The surface this antibody Fv covered on the helix-turn-helix conjugative transposon-like domain-containing protein had two parts: a largely hydrophobic helical face under VH, and a charged stretch of strand, loop and helix lying mostly under VL. All structures and binding effects described here were predicted by computation, not measured.

Target: MTTRTGKTTDDERGLLPYPVIIAATKGEPQAMNIVCQHYAGYIAHLSMRKLRDERGNTYYGIDEDIRDRLRSKLMQAVLIFKI

Starting Fv: VH: EVQLVESGGGLVQPGGSLRLSCAASGFTLRAGKTNWVRQAPGKGLEWVGEILSLEIHSTTHYAESVKGRFTISRDDSKNSLYLQMNSLKTEDTAVYYCARDITFIPPSSGVLEFEAPWGQGTTVTVSS VL: DIVMTQTPLSLSVTPGQPASISCKSSQSLQTSSGVNFLNWVLQKPGQSPQRLIYEASDRASGVPDRFSGSGSGTDFTLKISRVEAEDVGVYYCMQDYDPYTFGQGTKLEIK

This is the structural model for those sequences.
Amino acid sequence: MTTRTGKTTDDERGLLPYPVIIAATKGEPQAMNIVCQHYAGYIAHLSMRKLRDERGNTYYGIDEDIRDRLRSKLMQAVLIFKI
Amino acid sequence: EVQLVESGGGLVQPGGSLRLSCAASGFTLRAGKTNWVRQAPGKGLEWVGEILSLEIHSTTHYAESVKGRFTISRDDSKNSLYLQMNSLKTEDTAVYYCARDITFIPPSSGVLEFEAPWGQGTTVTVSS
Amino acid sequence: DIVMTQTPLSLSVTPGQPASISCKSSQSLQTSSGVNFLNWVLQKPGQSPQRLIYEASDRASGVPDRFSGSGSGTDFTLKISRVEAEDVGVYYCMQDYDPYTFGQGTKLEIK
């Protein structure tokens, strides 16, 4: 069946094109970046924390240490994923 | 309303297998980190493993004492996690809890802290 | 693994008097954004654990204001300003940075 041109997916619920997944599992940097960008919104959401500015005021924002760790966990999971 | 309920505990012989369940109500297990924690009789709390969910994909990590024997999985149709325990040892005797990391869900009306209470636990006894 | 060390391991308190529990971590729990991934958890007799404090100093929902947390980095304190009979149980500090590790617990009893 023909696939529609110009669309990577209509299903953004977590599906990536199979060739990107395969390349990422082999450690190809461009493919890995595509995977990480695909999940960037989820990672940012899970990295949300109650933070304090220099004056002690509370606000909600992304903790960069948590975001970097979640990104690393995703990358590790991709590299050990076997088809 | 927000709830975690563990089940599946029981008596099993050493070397046996058992599957525990952790059912979530009022929130989805498709995002966030959920932990299995156990407490041996008369002892403190011990982390067993975690599942970090990023929608369809998830990653798992385990305490060294259970690695290779225990597996965490997610069943979205039942909004549940499972802890598959194989090659059980007497040292695995404990009450098992699932526990959710606190998260912040930005609401339209302000800031919310989200916390699912620990479940009641389910008891696993490994003895001959 | 991050080792969590609690003191004291046992505490006997007259009702209405304050109590204080110390927790030290083997490495900093504070991120570059200033978040401290330190929690206090109470397990009452015969019950499952319940979170009292998250991010070192923020009370979880429904926790009375007589409970307060303080500290940063590696040194943290839980204070109960006026101990009540319902506060009996075992108090654990817990880091939730990755993976969870717990202190040994502090058993609080009423005298």
């Amino acid at each position: 069946m023909t696939t529609r041109t110009g669309k990577t997916t209509d299903d953004e619920r977590g599906l990536l094109p199979y060739p990107v997944i395969i390349a990422a599992t082999k450690g190809e940097p461009q493919a890995m970046n595509i995977v990480c960008q695909h999940y960037a919104g989820y990672i940012a959401h899970l990295s949300m924390r109650k933070l304090r500015d220099e004056r002690g005021n509370t606000y909600y924002g992304i903790d960069e240490d948590i975001r970097d760790r979640l990104r690393s966990k995703l990358m590790q999971a991709v590299l050990i994923f076997k088809i | 309303e927000v709830q975690l309920v563990e089940s599946g505990g029981g008596l099993v012989q050493p070397g046996g297998s058992l599957r525990l369940s952790c059912a979530a109500s009022g929130f989805t297990l498709r995002a966030g980190k959920t932990n299995w924690v156990r407490q041996a009789p008369g002892k403190g709390l011990e982390w067993v493993g975690e599942i970090l969910s990023l929608e369809i994909h998830s990653t798992t990590h385990y305490a060294e004492s259970v690695k290779g024997r225990f597996t965490i999985s997610r069943d979205d149709s039942k909004n549940s996690l499972y802890l598959q325990m194989n090659s059980l040892k007497t040292e695995d005797t404990a009450v098992y809890y699932c526990a959710r990391d606190i998260t912040f869900i930005p609401p339209s009306s302000g800031v919310l802290e989200f916390e699912a209470p620990w479940g009641q636990g389910t008891t696993v006894t490994v003895s001959s | 693994d991050i080792v969590m060390t609690q003191t004291p391991l046992s505490l006997s308190v007259t009702p209405g008097q304050p109590a204080s529990i110390s927790c030290k971590s083997s490495q900093s729990l504070q991120t570059s954004s200033g978040v401290n991934f330190l929690n206090w958890v109470l397990q009452k007799p015969g019950q499952s654990p319940q979170r009292l404090i998250y991010e070192a100093s923020d009370r979880a929902s429904g926790v009375p204001d007589r409970f307060s947390g303080s500290g940063s980095g590696t040194d943290f304190t839980l204070k109960i300003s006026r101990v009540e009979a319902e506060d009996v149980g075992v108090y654990y500090c817990m880091q939730d940075y990755d993976p969870y590790t717990f202190g040994q617990g502090t058993k609080l009893e009423i005298k």

Numbering runs sequentially along each chain. Every round was built on, and compared with, the best design up to then, called the template.

Round 1 put lysine in place of VL Thr31, which was predicted to hurt binding. The threonine had hydrogen-bonded to target Asp63 and rested against Asp65. Lysine might look suited to those acids, but the variant could not be placed reliably, so a need for a short polar group is only an inference.

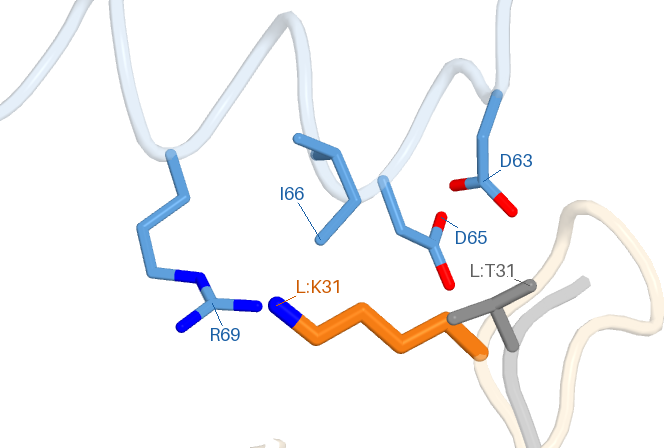
Lysine (orange) in place of VL Thr31 (gray), laid onto the earlier pose, with target Asp63, Asp65, Ile66 and Arg69 in blue. The close-ups each come from a single predicted structure, whose polar contacts are dashed; only those that persist from model to model count as bonds in the text.

With lysine in place of VL Ser32 in round 2, predicted binding was essentially unaltered. Serine's side-chain hydrogen bond to target Asp65 gave way to simple packing, while the backbone hydrogen bond survived, which may explain the tolerance.

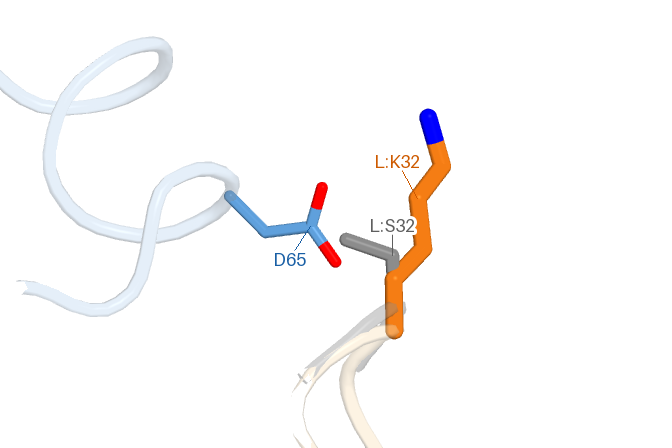
Lysine in place of VL Ser32, beside target Asp65.

In round 3, with leucine in place of VL Glu55, computed affinity moved downward. The glutamate had only grazed target Arg49 and Lys50, and the variant had no dependable binding position. An acid near these basic residues may contribute attraction without much direct contact.

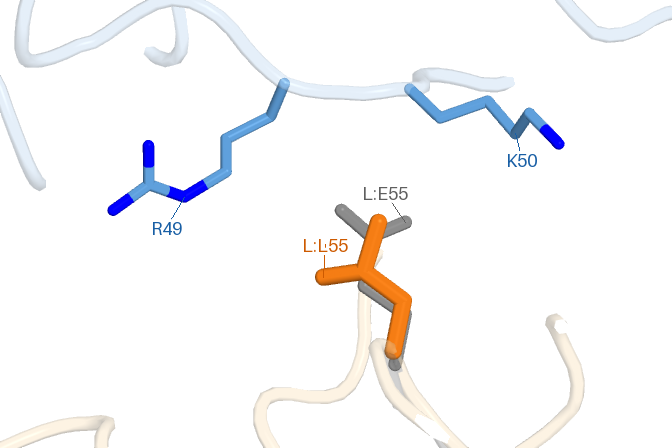
Leucine in place of VL Glu55, near target Arg49 and Lys50.

Round 4 put serine in place of VH Phe104, and the modelled grip stayed much as it was. The ring had lain against target Met48, Arg49, Lys50 and Tyr60, whereas serine hydrogen-bonded to target His45. Those bonds, and a new salt bridge from VL Glu55 to target Arg49, may have offset the lost packing. The starting Fv remained the template.

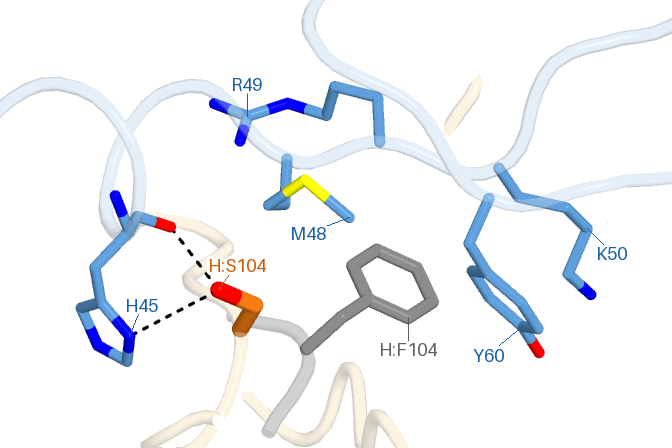
Serine in place of VH Phe104, with target His45, Met48, Arg49, Lys50 and Tyr60.

Phenylalanine in place of VH His57, in round 5, was predicted to help binding greatly. Histidine had touched and hydrogen-bonded to target Tyr39. In a shifted pose, phenylalanine nestled among target Val35, Tyr39, Leu74, Ala77, Val78 and Phe81. Burying a nonpolar ring in that hydrophobic pocket apparently outweighed losing the hydrogen bond and the salt bridge from VH Glu50 to target Lys73. This variant became the template.

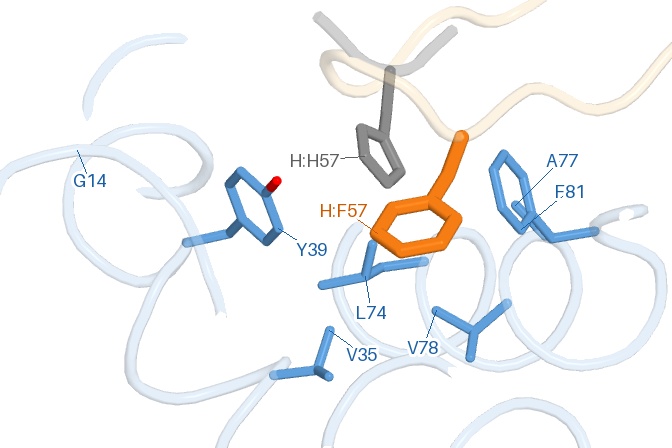
Phenylalanine in place of VH His57, with target Val35, Tyr39, Leu74, Ala77, Val78 and Phe81.

After round 6 put isoleucine in place of VH Phe114, computed binding was about the same. Neither side chain made lasting contact with the target, and the loss of a salt bridge between VL Asp98 and target Arg69 carried no evident cost.

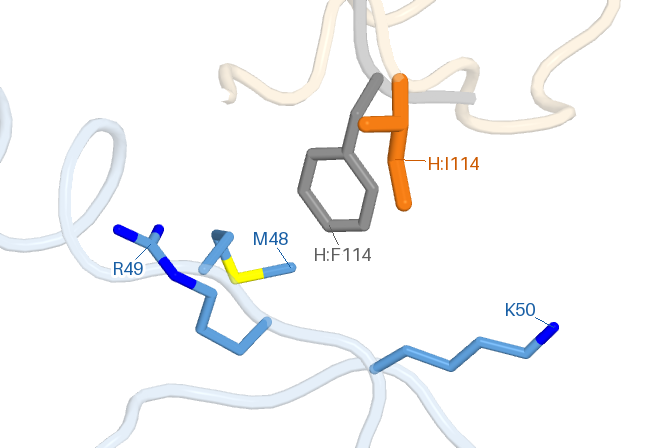
Isoleucine in place of VH Phe114, with target Met48, Arg49 and Lys50.

With tyrosine in place of VH Phe114 in round 7, predicted affinity hardly moved. The mutation kept the aromatic ring, and the added hydroxyl found no steady partner on the target.

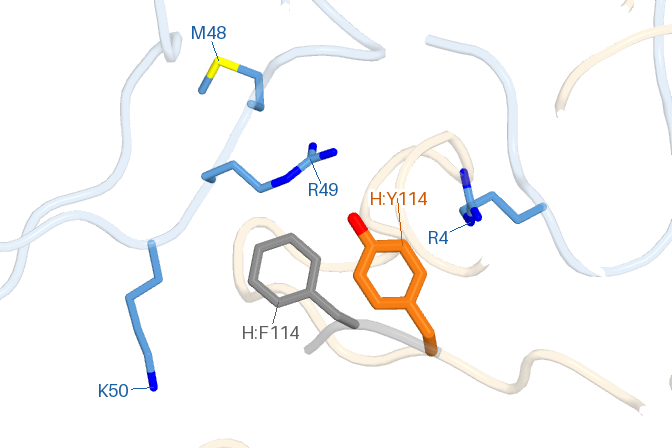
Tyrosine in place of VH Phe114, with target Arg4, Met48, Arg49 and Lys50.

Round 8 put leucine in place of VH Ala31, tightening the modelled grip. Alanine had reached only target Tyr42, while leucine also reached Leu46, and VH Leu54 picked up target Ile43. Covering more of this nonpolar helix surface probably more than repaid a lost backbone hydrogen bond from VH Ser53 to target Tyr42. The mutation was carried forward.

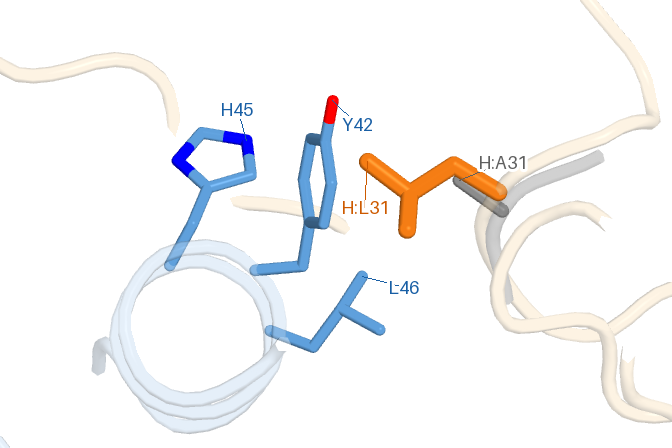
Leucine in place of VH Ala31, with target Tyr42, His45 and Leu46.

Phenylalanine in place of VL Tyr97, in round 9, seemed not to matter for predicted binding. The hydrogen bond to target Arg69 came from the backbone, so it survived removal of the hydroxyl, and the new ring leaned on the same arginine. The template kept its tyrosine.

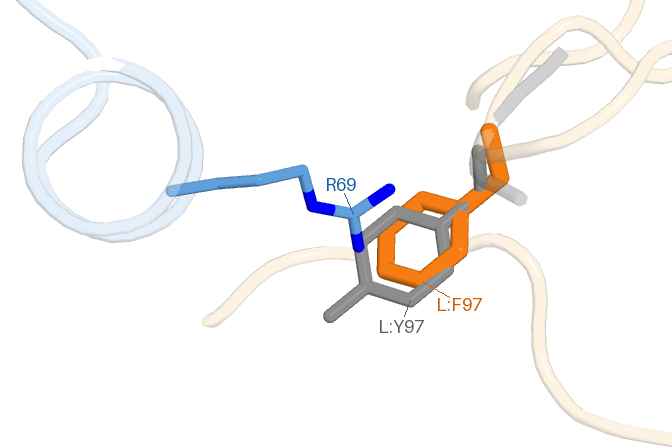
Phenylalanine in place of VL Tyr97, beside target Arg69.

Round 10 combined leucine in place of VH Gly32 with histidine in place of VL Tyr97, and computed binding was reduced. Histidine kept the backbone bond to target Arg69. Glycine had brushed target Leu46, but leucine found no stable contact, and VH Leu54 lost target Ile43. The loop may have needed glycine's flexibility, though neither mutation was tested alone.

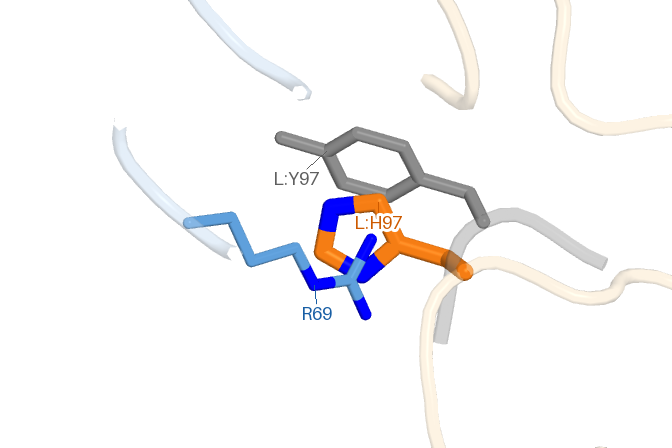
Histidine in place of VL Tyr97, beside target Arg69.

In round 11, with leucine in place of VH Phe57, predicted affinity fell. Leucine still touched target Tyr39 and Phe81 but no longer reached Val35, Leu74, Ala77 or Val78. Being hydrophobic was apparently not enough without the size to fill the pocket.

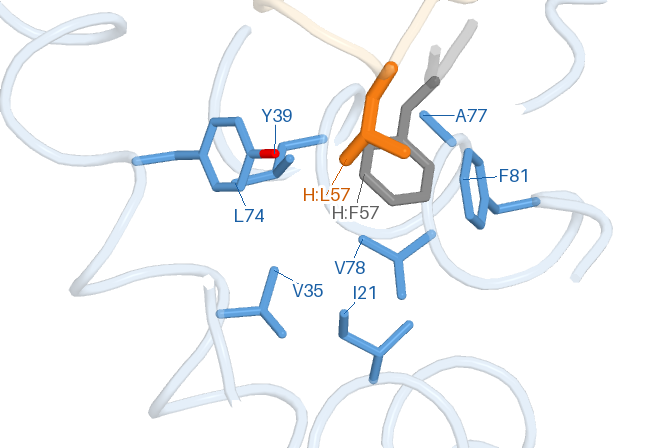
Leucine in place of VH Phe57, with target Val35, Tyr39, Leu74, Ala77, Val78 and Phe81.

Round 12 put glutamine in place of VH Glu113, leaving the expected grip about as it was. Neither residue engaged the target consistently, so this charge seemed dispensable.

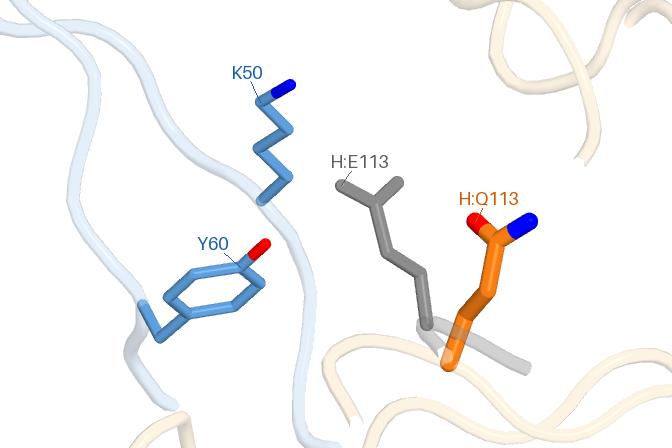
Glutamine in place of VH Glu113, with target Lys50 and Tyr60.

Glycine in place of VH Glu55, in round 13, made little difference to modelled binding. Glutamate had lain against target Tyr39 and Tyr42, while glycine only skimmed Tyr39. A charged side chain had perhaps gained little from that aromatic surface.

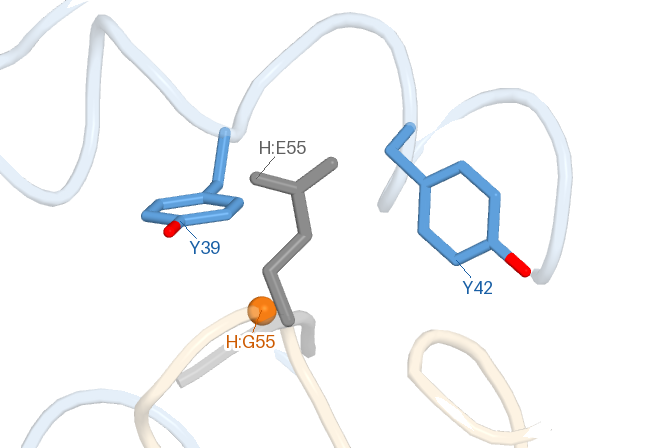
Glycine in place of VH Glu55, with target Tyr39 and Tyr42.

After round 14 put tyrosine in place of VH Ile56, predicted binding was sharply reduced. Isoleucine had rested on target Phe81. Tyrosine instead met target Tyr42, Lys73, Leu74 and Ala77 and hydrogen-bonded to the backbone of Leu70. The pose shifted, and VH Leu31 lost target Tyr42 while VH Leu52 lost target Leu70 and Lys73. The larger residue seemingly won its contacts at its neighbours' expense.

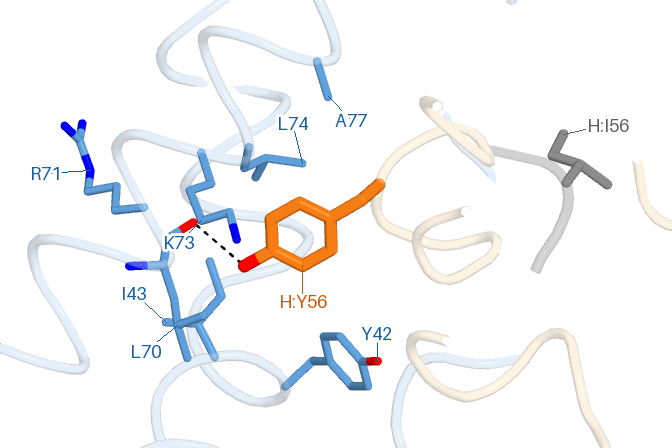
Tyrosine in place of VH Ile56, with the old binder laid onto the new pose, near target Tyr42, Leu70, Lys73, Leu74 and Ala77.

Round 15 paired methionine in place of VH Leu54 with tryptophan in place of VH Phe57, and computed affinity dropped. Methionine kept target Ile43 and Leu74 and added Leu70. Tryptophan kept the pocket contacts, added target Ile21 and hydrogen-bonded to target Tyr39. These gains do not explain the result. Crowding is possible, but neither mutation can be singled out.

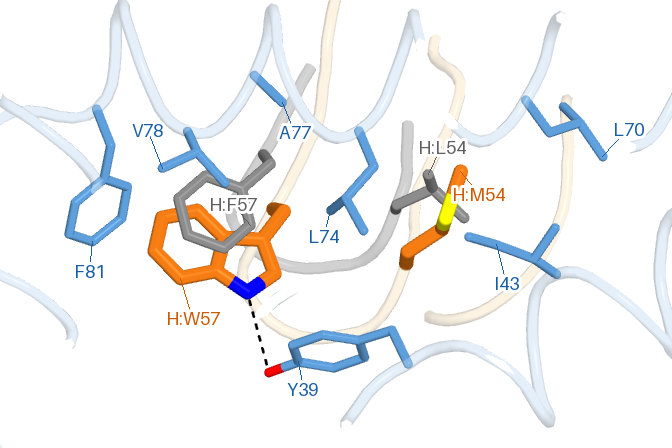
Methionine in place of VH Leu54 and tryptophan in place of VH Phe57, with target Tyr39, Ile43, Leu70, Leu74 and Phe81.

Round 16 put leucine in place of VH Glu55 and aspartate in place of VH Ile105, and the predicted grip tightened. Leucine covered target Tyr39 and Tyr42 as glutamate had, plausibly without the cost of burying a charge. Aspartate just reached target His45, whereas isoleucine had made no regular contact. Nearby, VH Leu54 traded target Ile43 for Tyr39. The credit could not be divided, and both mutations entered the template.

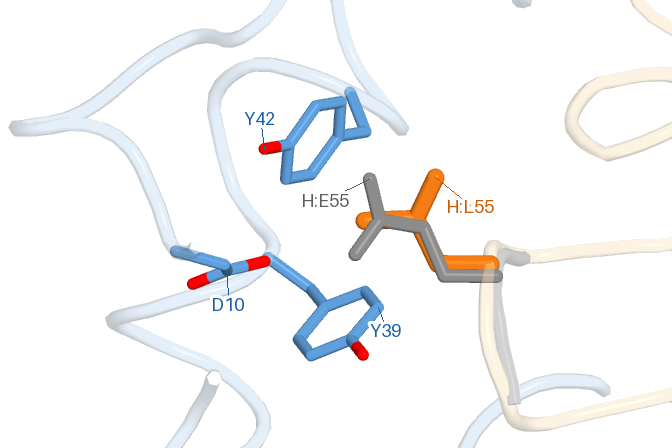
Leucine in place of VH Glu55, with target Asp10, Tyr39 and Tyr42.

Asparagine in place of VH Phe114, in round 17, was predicted to hurt binding. Neither residue held the target, but VH Phe104 lost target Met48, Arg49 and Tyr60, with VH Pro107 taking over the first two. Since isoleucine and tyrosine had been tolerated on an earlier template, a bulky, largely nonpolar residue here may support the loop's shape.

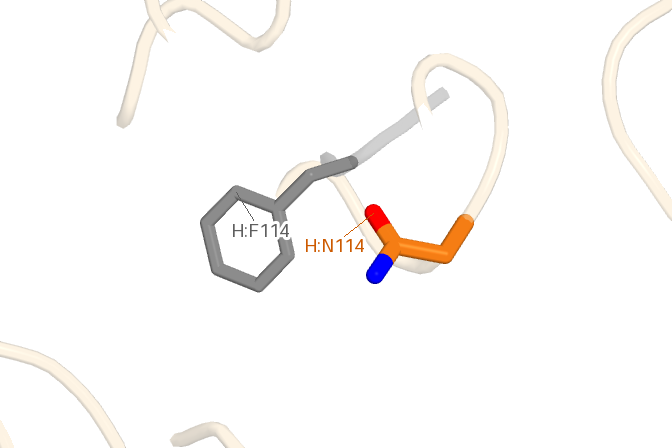
Asparagine in place of VH Phe114, with the old binder laid onto the new pose.

With phenylalanine in place of VL Tyr54 in round 18, modelled binding was practically unaltered. This framework tyrosine had made only glancing contact with target Lys50, so there was probably little to lose. The mutation was not kept.

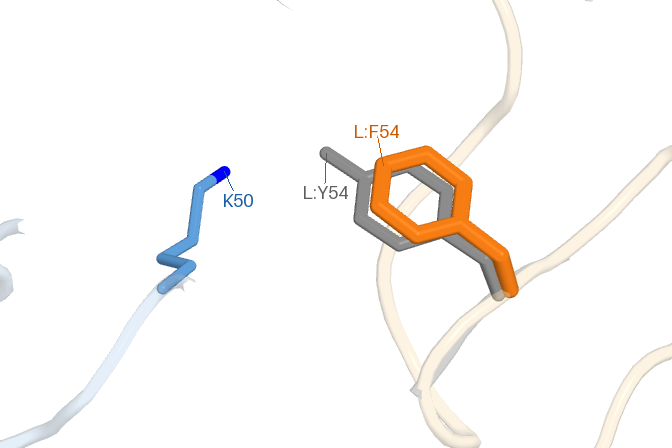
Phenylalanine in place of VL Tyr54, near target Lys50.

The best design overall was the template from round 16, predicted to bind far better than the starting Fv. Its mutations were all in VH: leucine in place of Ala31, leucine in place of Glu55, phenylalanine in place of His57 and aspartate in place of Ile105.

Its sequence: VH: EVQLVESGGGLVQPGGSLRLSCAASGFTLRLGKTNWVRQAPGKGLEWVGEILSLLIFSTTHYAESVKGRFTISRDDSKNSLYLQMNSLKTEDTAVYYCARDITFDPPSSGVLEFEAPWGQGTTVTVSS VL: DIVMTQTPLSLSVTPGQPASISCKSSQSLQTSSGVNFLNWVLQKPGQSPQRLIYEASDRASGVPDRFSGSGSGTDFTLKISRVEAEDVGVYYCMQDYDPYTFGQGTKLEIK

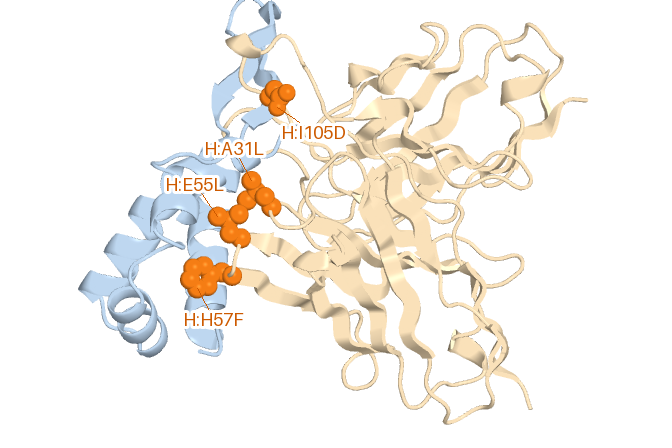
The whole final complex, with the target pale blue, the binder pale orange and side chains that differ from the start as orange spheres.

On this target's helical face, the predictions favored well-fitted hydrophobic side chains. Foremost was phenylalanine at VH 57, in the pocket lined by target Val35, Tyr39, Leu74, Ala77, Val78 and Phe81. Leucine suited VH 31, over target Tyr42 and Leu46, and leucine at VH 55 was favored in combination with aspartate at VH 105. On the charged side, the preferred design kept polar partners: VL Thr31 for target Asp63, VL Glu55 and Asp58 for the basic strand around target Lys50, and backbone hydrogen bonds from VL 32 and VL 97 to target Asp65 and Arg69, respectively.

The predictions argued against histidine or leucine at VH 57, tyrosine at VH 56, lysine at VL 31 and leucine at VL 55. They also disfavored methionine at VH 54 paired with tryptophan at VH 57, and leucine at VH 32 paired with histidine at VL 97. At VH 114 they favored keeping a large, mostly nonpolar side chain, even though it made no steady contact with the target.